The target is the SufE family protein of Candidatus Karelsulcia muelleri.

Target sequence: MNSHSLIHREKQILHIFSTLKSKKNISKYLIYVGKKINYSPFFLNKNNLLSGCQTKIWLFFFYKKKYLFILSYSDSIIIRALTFFLTKIYSNNLPLNIINYSSVLLKNKILKSFFSNQKNNALQIIINRIRYQAVKSLI

Starting nanobody, numbered sequentially rather than by an antibody scheme: QVQLVESGGGLVQPRGSLRLSCAASGFTVSDALTSWYRQAPGKEREMVSTILPDDNTTNYSDSVKGRFTISRDNAKNTVYLHMNSLKPEDTAVYYCNATLMLPGPWGQGTQVTVSS

This is the structural model for those sequences.
Amino acid sequence: MNSHSLIHREKQILHIFSTLKSKKNISKYLIYVGKKINYSPFFLNKNNLLSGCQTKIWLFFFYKKKYLFILSYSDSIIIRALTFFLTKIYSNNLPLNIINYSSVLLKNKILKSFFSNQKNNALQIIINRIRYQAVKSLI
Amino acid sequence: QVQLVESGGGLVQPRGSLRLSCAASGFTVSDALTSWYRQAPGKEREMVSTILPDDNTTNYSDSVKGRFTISRDNAKNTVYLHMNSLKPEDTAVYYCNATLMLPGPWGQGTQVTVSS
Repeated sequence: MNSHSLIHREKQILHIFSTLKSKKNISKYLIYVGKKINYSPFFLNKNNLLSGCQTKIWLFFFYKKKYLFILSYSDSIIIRALTFFLTKIYSNNLPLNIINYSSVLLKNKILKSFFSNQKNNALQIIINRIRYQAVKSLI
Repeated sequence: QVQLVESGGGLVQPRGSLRLSCAASGFTVSDALTSWYRQAPGKEREMVSTILPDDNTTNYSDSVKGRFTISRDNAKNTVYLHMNSLKPEDTAVYYCNATLMLPGPWGQGTQVTVSS
């Protein structure tokens, strides 16, 4: 297993949802995951708040050597869990690898019927913000 | 150091029963989504059953529904697979896997052989 391979990470995460089989079980699991995610209030400030979303979503970026690390939070339990998984696909990786990767999380058949248009738009905004951050580190 | 150890496999006659154990160490098993998989010779690993964390919600593949039961014993930090009405096609190495919020460890597997 390559811990830095975005496609491998995403395959592993999508496999979790395939084992749950139903929308009901996916919801239960996302609620469970969202409830376990806690971050310091230091991260929950205006500068980390993602614009353009009705749900409050915070993203925090930092670099360790050349690797971009991503932390996330949301006041919606379901969005919090989804954002957590999305950031785990991208986090702790080289900016060039992040820029070149196209996530299929939003297109997954099992998750597709779970997403409203609003949730889908929010997750796409998160992906775009992550890519923007990675591009900035290359300039 | 998170670890899973499977046990309880063996040779059994058709229509017989076995109980497999998946003992967890380094984490609390009720915090994990735990799945049993199996891999027969020459085949890809397939999911058999899953139990959700903190909830007794369970799932089964169609090939084992009604015959297999997954359960969790929090006091022993162990997940079980109760296998009844065994068939020769159930012959495989059985693995457990835990997901704590992200994909986690696999065990080394335990062989189940159902004689023809």

All structures and binding effects here are computed predictions, not measurements.

## Trial 1: D31S/T57I/N59L

In the binder's CDR1, D31 forms a salt bridge with target K36 and a backbone hydrogen bond to Y32. In CDR2, T57 hydrogen-bonds to target K28, and N59 rests against K21. How would D31S/T57I/N59L change engagement with the target?

Result: Predicted engagement weakens greatly, and the variant cannot be placed reliably on the target. Removing polar partners from three lysines at once may be costly, though no single mutation can be blamed. The starting design remains the current lead.

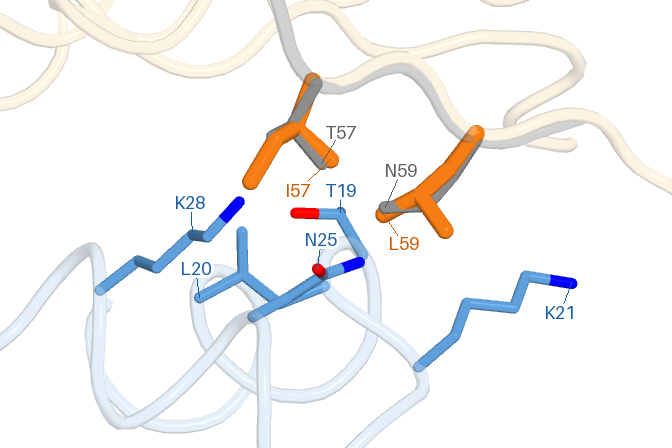
N59L and T57I, laid onto the earlier design's pose near target T19, L20, K21, N25 and K28, with old side chains gray, new ones orange and target residues blue. In every panel, a dashed line is a polar contact in that particular model; the text goes by what most predictions agree on, which may be fewer bonds.

## Trial 2: D31E

D31E keeps the negative charge facing target Y32 and K36 but lengthens the side chain by one carbon. Does it raise, lower or preserve binding?

Result: It raises predicted binding, and D31E enters the current lead. E31 retains the backbone hydrogen bond to Y32 but loses the salt bridge, so the contacts do not explain the gain.

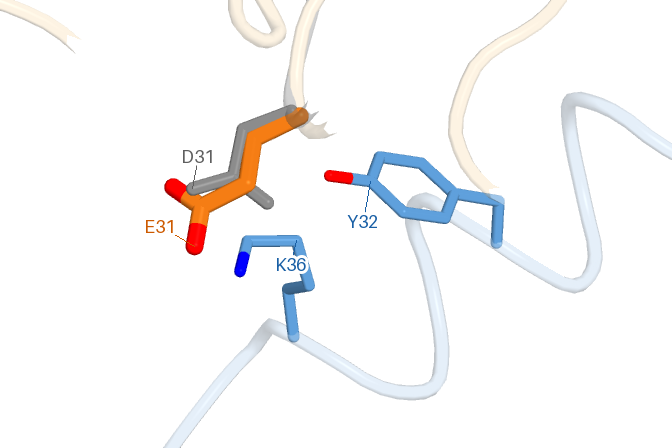
D31E beside target Y32 and K36.

## Trial 3: N59W

In the current lead, N59 hydrogen-bonds to the backbone of target T19 and lies against K21, a loop residue. After N59W, does binding go down?

Result: Yes, predicted binding falls sharply, and no dependable bound arrangement emerges. The large indole ring probably lacks room among the binder's present side chains. N59 stays.

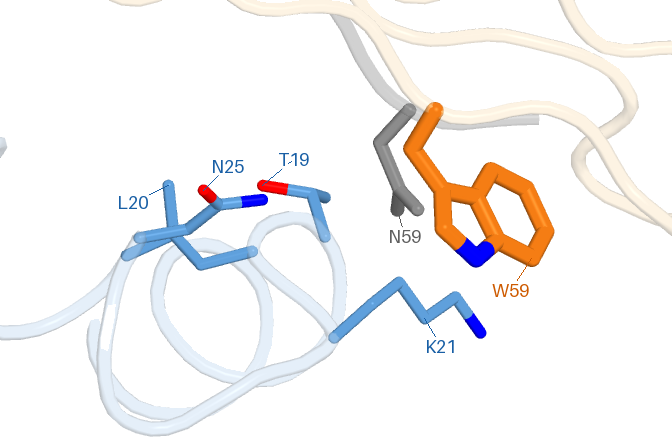
N59W with target T19, L20, K21 and N25.

## Trial 4: N59T

N59T puts a small, branched alcohol in place of the amide that meets target T19 and K21. Would you call the variant a stronger or weaker binder?

Result: Stronger, by prediction, and N59T is carried forward. T59 keeps both contacts and adds packing on target L20, plausibly because threonine offers a methyl group as well as a hydroxyl. Nearby, binder T50 now touches T19, while binder M47 and T57 stop packing on K21 and K28, respectively.

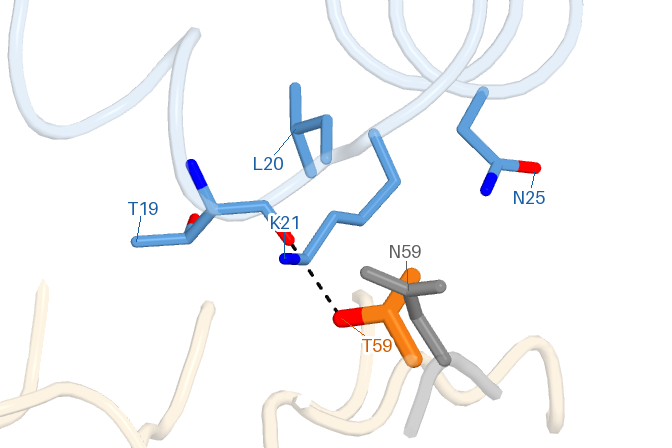
N59T among target T19, L20, K21 and N25.

## Trial 5: D54G/T99V/P103T

D54 in CDR2 leans on target Y32. In CDR3, T99 sits against target I16, and P103 against Q12 and I16. What would D54G/T99V/P103T do to engagement?

Result: Predicted engagement strengthens, and all three mutations join the current lead. V99 still covers I16, while G54 only grazes Y32 and T103 only grazes Q12. Binder L52 gains packing on target Y29, M101 gains a backbone hydrogen bond to Y29 but leaves V33, and L102 trades F84 for I13. Valine should suit the nonpolar I16, and removing proline may let CDR3 resettle, but the contributions cannot be separated.

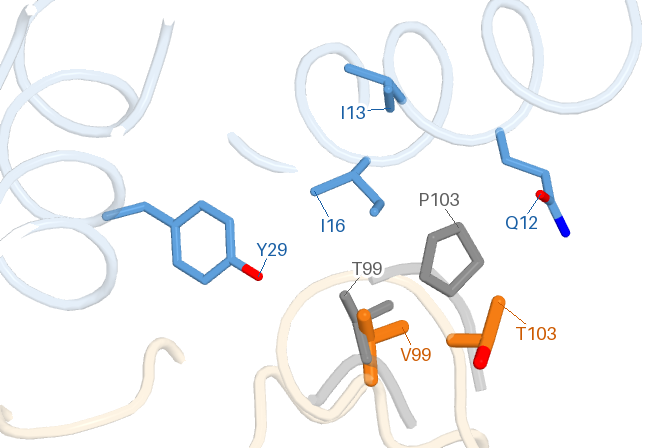
P103T and T99V near target Q12, I13, I16 and Y29.

## Trial 6: T50I

T50 in CDR2 packs against target T19. Is binding raised, lowered or preserved by the larger, nonpolar side chain of T50I?

Result: Predicted binding is lowered substantially, so T50 stays. I50 meets target L20 instead, and its neighbors shift. Framework Y37 moves its hydrogen bond from target H15 to T19, M47 moves from T19 to K21, and L52 from Y29 to N25. The added bulk may push this face of the binder out of register.

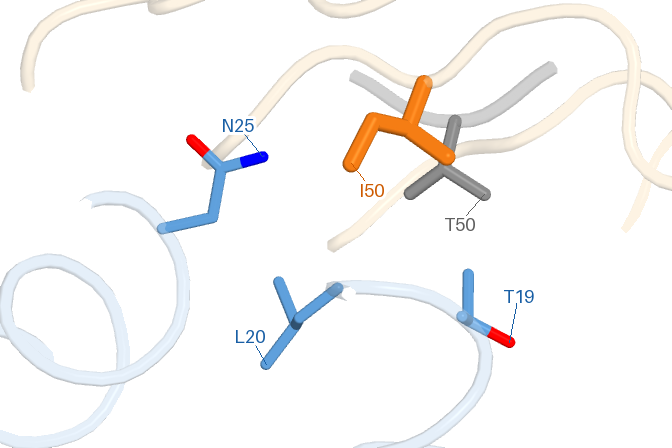
T50I with target T19, L20 and N25.

## Trial 7: E31D

Binder E31 now only brushes target Y32 and K36. Does binding drop when E31D restores the shorter acid?

Result: No, predicted binding stays about level, and E31 is retained. D31 regains the K36 salt bridge and hydrogen-bonds to Y32 through both backbone and side chain, while binder M101 recovers target V33. These polar bonds may barely repay the cost of shedding water. Glutamate's earlier advantage appears to depend on the rest of the design.

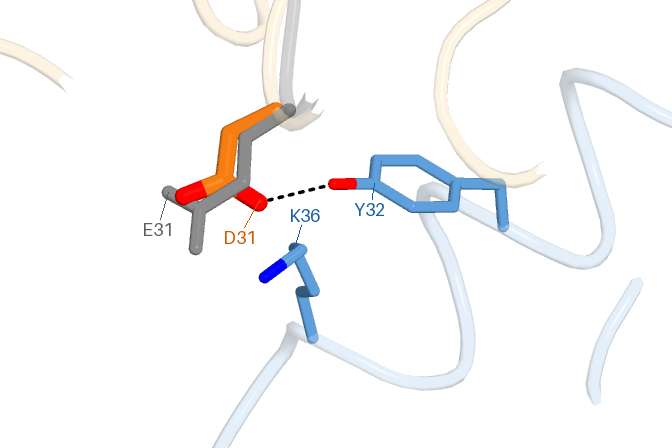
E31D facing target Y32 and K36.

## Trial 8: T59W

Binder T59 hydrogen-bonds to the backbone of target T19 and touches L20 and K21. Would T59W make a stronger or weaker binder?

Result: Much weaker, as modelled, and the current lead stands. W59 keeps only the K21 contact. Binder L33 and M47 pick up target T19 and K21, respectively, but Y37 loses its bond to H15 and L52 slides from Y29 to N25. With these neighbors, the ring seems unable to settle without displacing the binder.

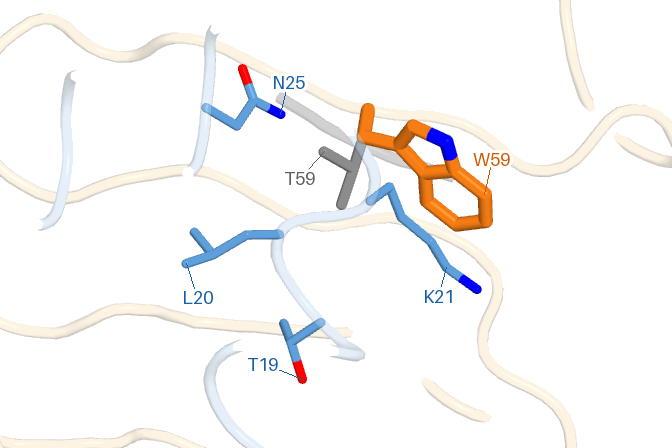
T59W beside target T19, L20, K21 and N25.

## Trial 9: T57G/T59P/L102I

Binder T57 packs on and hydrogen-bonds to target K28, and T59 meets T19, L20 and K21. In CDR3, L102 lies against target I13, F85 and K88. How would T57G/T59P/L102I alter engagement?

Result: Predicted engagement weakens severely, leaving no trustworthy model of the complex, and the mutations are dropped. Two hydrogen-bonding hydroxyls disappear, proline may distort the CDR2 strand, and isoleucine branches differently from leucine. Any of these could contribute.

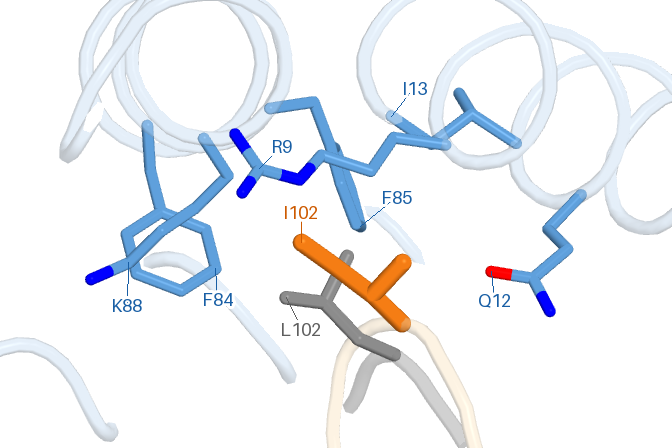
L102I with target R9, Q12, I13, F84, F85 and K88.

## Trial 10: M101F

M101 in CDR3 packs on target I37 and F84, and its backbone hydrogen-bonds to Y29. Does M101F raise, lower or preserve binding?

Result: It roughly preserves predicted binding, and M101 is kept. F101 holds the Y29 bond and the F84 contact, exchanging I37 for V33 and K36. This largely nonpolar patch seems to accept either a flexible chain or a ring.

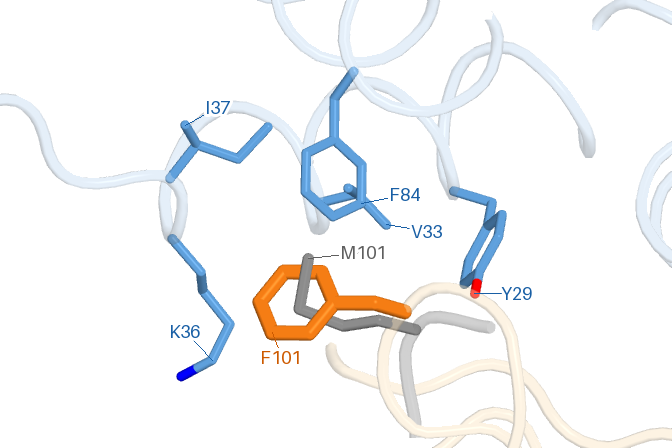
M101F among target Y29, V33, K36, I37 and F84.

## Trial 11: T50S/L52I/G54R

Along CDR2, T50 touches target T19, L52 covers L20 and Y29, and G54 skims Y32. After T50S/L52I/G54R, does binding decline?

Result: Yes, predicted binding declines steeply, and the current lead is unchanged. S50 hardly reaches T19, and I52 keeps L20 but swaps Y29 for N25. R54 packs on Y32 while bringing its positive charge close to target K36. Repulsion and poorer packing are plausible causes, though neither is tested alone.

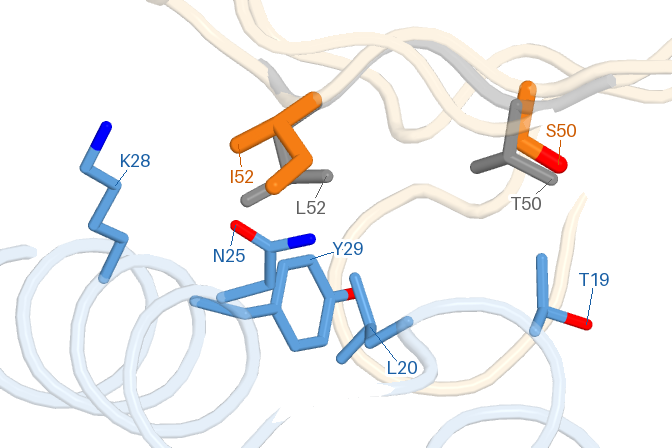
L52I and T50S near target T19, L20, N25, K28 and Y29.

## Trial 12: T103N

Binder T103 makes only glancing contact with target Q12. Would the amide introduced by T103N give a stronger or weaker binder?

Result: Neither; predicted binding is comparable, and T103 stays. N103 has no persistent contact with the target, which suggests that this side chain contributes little in this design.

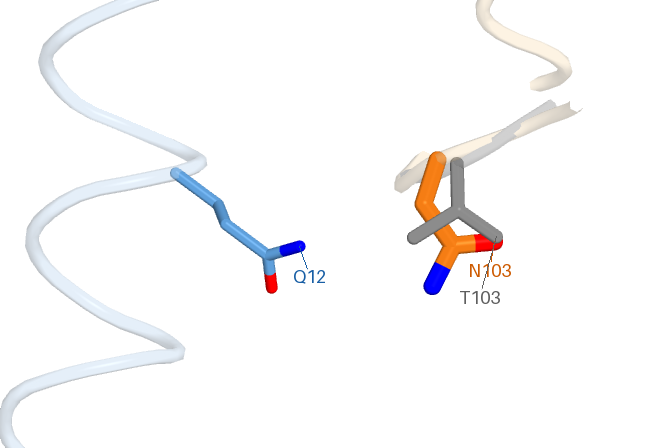
T103N near target Q12.

## Trial 13: T50D/L52I/T59S

Binder T50 rests on target T19, L52 on L20 and Y29, and T59 on L20 and K21, with a hydrogen bond to the T19 backbone. How would T50D/L52I/T59S affect engagement?

Result: Predicted engagement is far weaker, with no reliable placement on the target, so none is kept. D50 may bury an unpaired charge, and S59 lacks threonine's methyl group. L52I now appears in two heavy losses, but always alongside other mutations, so its own effect is unknown.

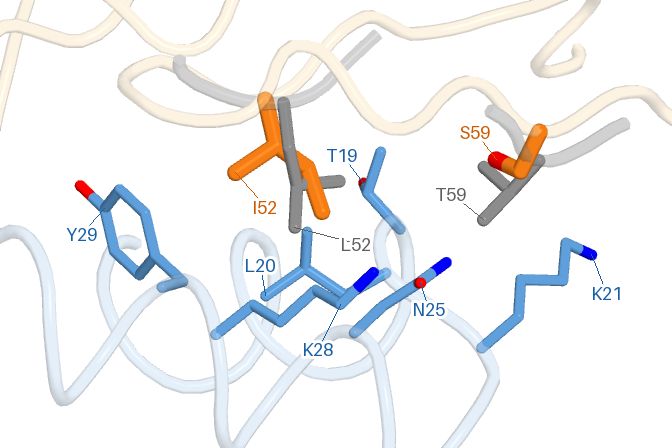
L52I and T59S with target T19, L20, K21, N25, K28 and Y29.

## Trial 14: G54S

Binder G54 has no side chain and scarcely meets target Y32. Does G54S raise, lower or preserve binding?

Result: Predicted binding is essentially preserved, and G54 remains. S54 packs against Y32, while binder L52 loses target Y29. The two changes may offset each other, or both may be minor.

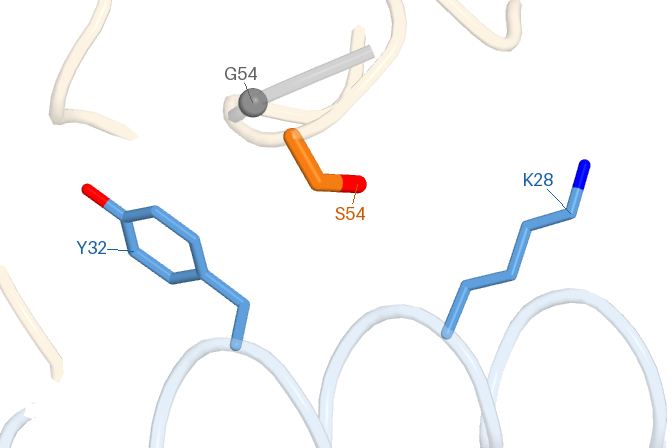
G54S beside target K28 and Y32.

## Trial 15: E31Q

E31Q removes the charge from a binder side chain that lightly touches target Y32 and K36, while keeping its length. Does binding go down?

Result: No, it is predicted to hold about level, and E31 stays. Q31 makes the backbone hydrogen bond to Y32, and binder L52 loses target Y29. Since D, E and Q perform alike in this setting, a negative charge here appears dispensable.

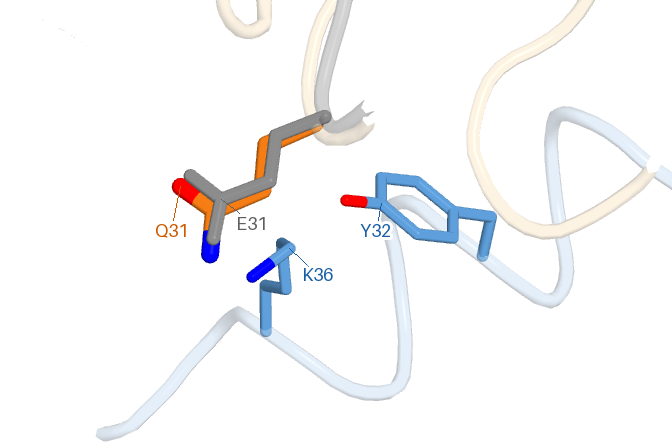
E31Q with target Y32 and K36.

## Trial 16: T50G/T59W/L102Y

Binder T50 contacts target T19. T59 bonds to the T19 backbone and packs on L20 and K21, while L102 meets target I13, F85 and K88. Would T50G/T59W/L102Y yield a stronger or weaker binder?

Result: Stronger, in the prediction, and this becomes the current lead. G50 has no lasting target contact, but W59 keeps the backbone bond and spreads across T19, L20 and N25. Y102 lies against F84, F85 and K88. Binder Y37 gains a hydrogen bond to target T19, M47 moves from T19 to K21, and L52 trades L20 for K28.

Tryptophan at 59 fares badly both times that position 50 is threonine, so glycine plausibly makes room for the ring. Tyrosine may also suit the target's two phenylalanines, and no variant isolates either effect.

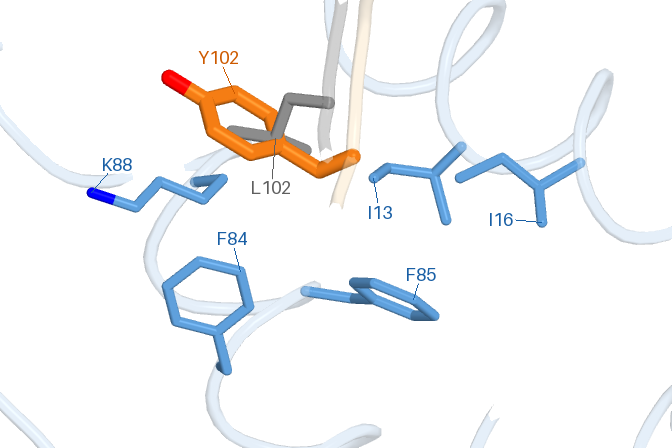
L102Y among target I13, I16, F84, F85 and K88.

## Trial 17: T57D/N97L/T103N

In the current lead, binder T57 hydrogen-bonds to target K28, while N97 and T103 in CDR3 hydrogen-bond to H15 and Q12, respectively. How would T57D/N97L/T103N change engagement?

Result: Predicted engagement weakens, and the mutations are not kept. D57 packs on K28 and forms a salt bridge with it, but L97 only brushes H15, N103 only brushes Q12, and binder M101 loses target V33. The salt bridge may not make up for two lost hydrogen bonds. T103N alone was neutral earlier, but T103 had no bond to Q12 then, so the blame cannot be placed on N97L alone.

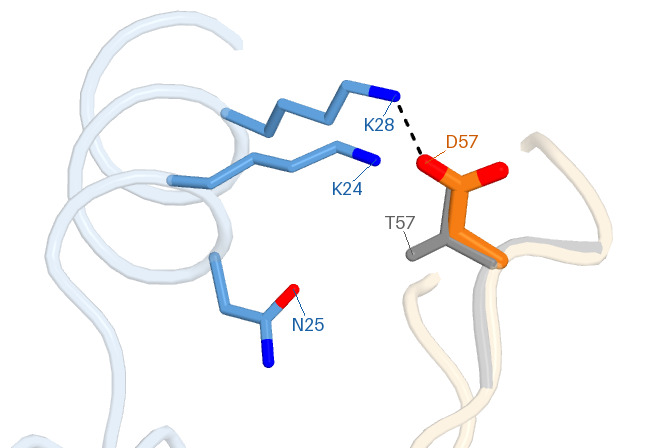
T57D near target K24, N25 and K28.

## What the predictions favor

The best design comes from trial 16. It carries D31E/T50G/D54G/N59W/T99V/L102Y/P103T and has a confidently modelled interface, with predicted binding far better than at the start.

Final sequence: QVQLVESGGGLVQPRGSLRLSCAASGFTVSEALTSWYRQAPGKEREMVSGILPGDNTTWYSDSVKGRFTISRDNAKNTVYLHMNSLKPEDTAVYYCNAVLMYTGPWGQGTQVTVSS

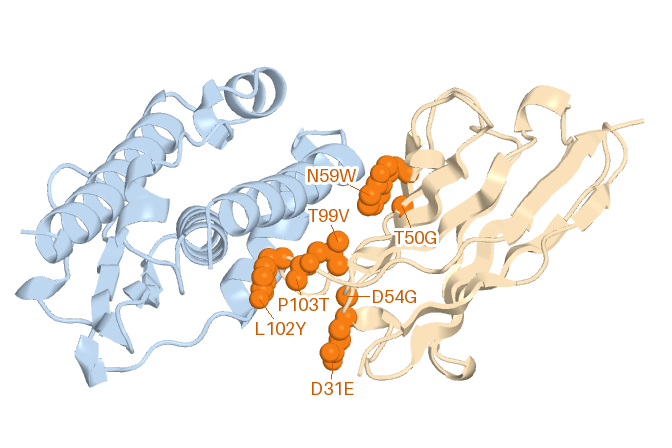
The final complex, with the target pale blue, the binder pale orange and side chains that differ from the start as orange spheres.

The predictions favor nonpolar and aromatic cover over the target's helices. Binder L33, L52, P53 and W59 together cover target T19, L20, Y29 and Y32. In CDR3, V99 meets target I16, methionine or phenylalanine at 101 fills the patch around V33 and F84, and Y102 faces F84, F85 and K88. Position 59 needs a side chain that packs while hydrogen-bonding to the T19 backbone: threonine, or tryptophan in the design with G50 and Y102.

Neutral polar groups complete the favored interface. Binder Y37 bonds to target T19, T57 to K28, N97 to H15 and T103 to Q12, while the backbones of 31 and 101 bond to Y32 and Y29. Position 31 accepts D, E or Q, and position 54 accepts G or S.

The predictions disfavor isoleucine at 50 and tryptophan at 59 while T50 remains. Combined mutations suggest, less firmly, avoiding a charge at 50, a positive charge near target K36, and the loss of several hydrogen-bonding side chains at once. Although the target offers many lysines, neither variant that adds a salt bridge improves predicted binding, so close fit appears to matter more than charge pairing.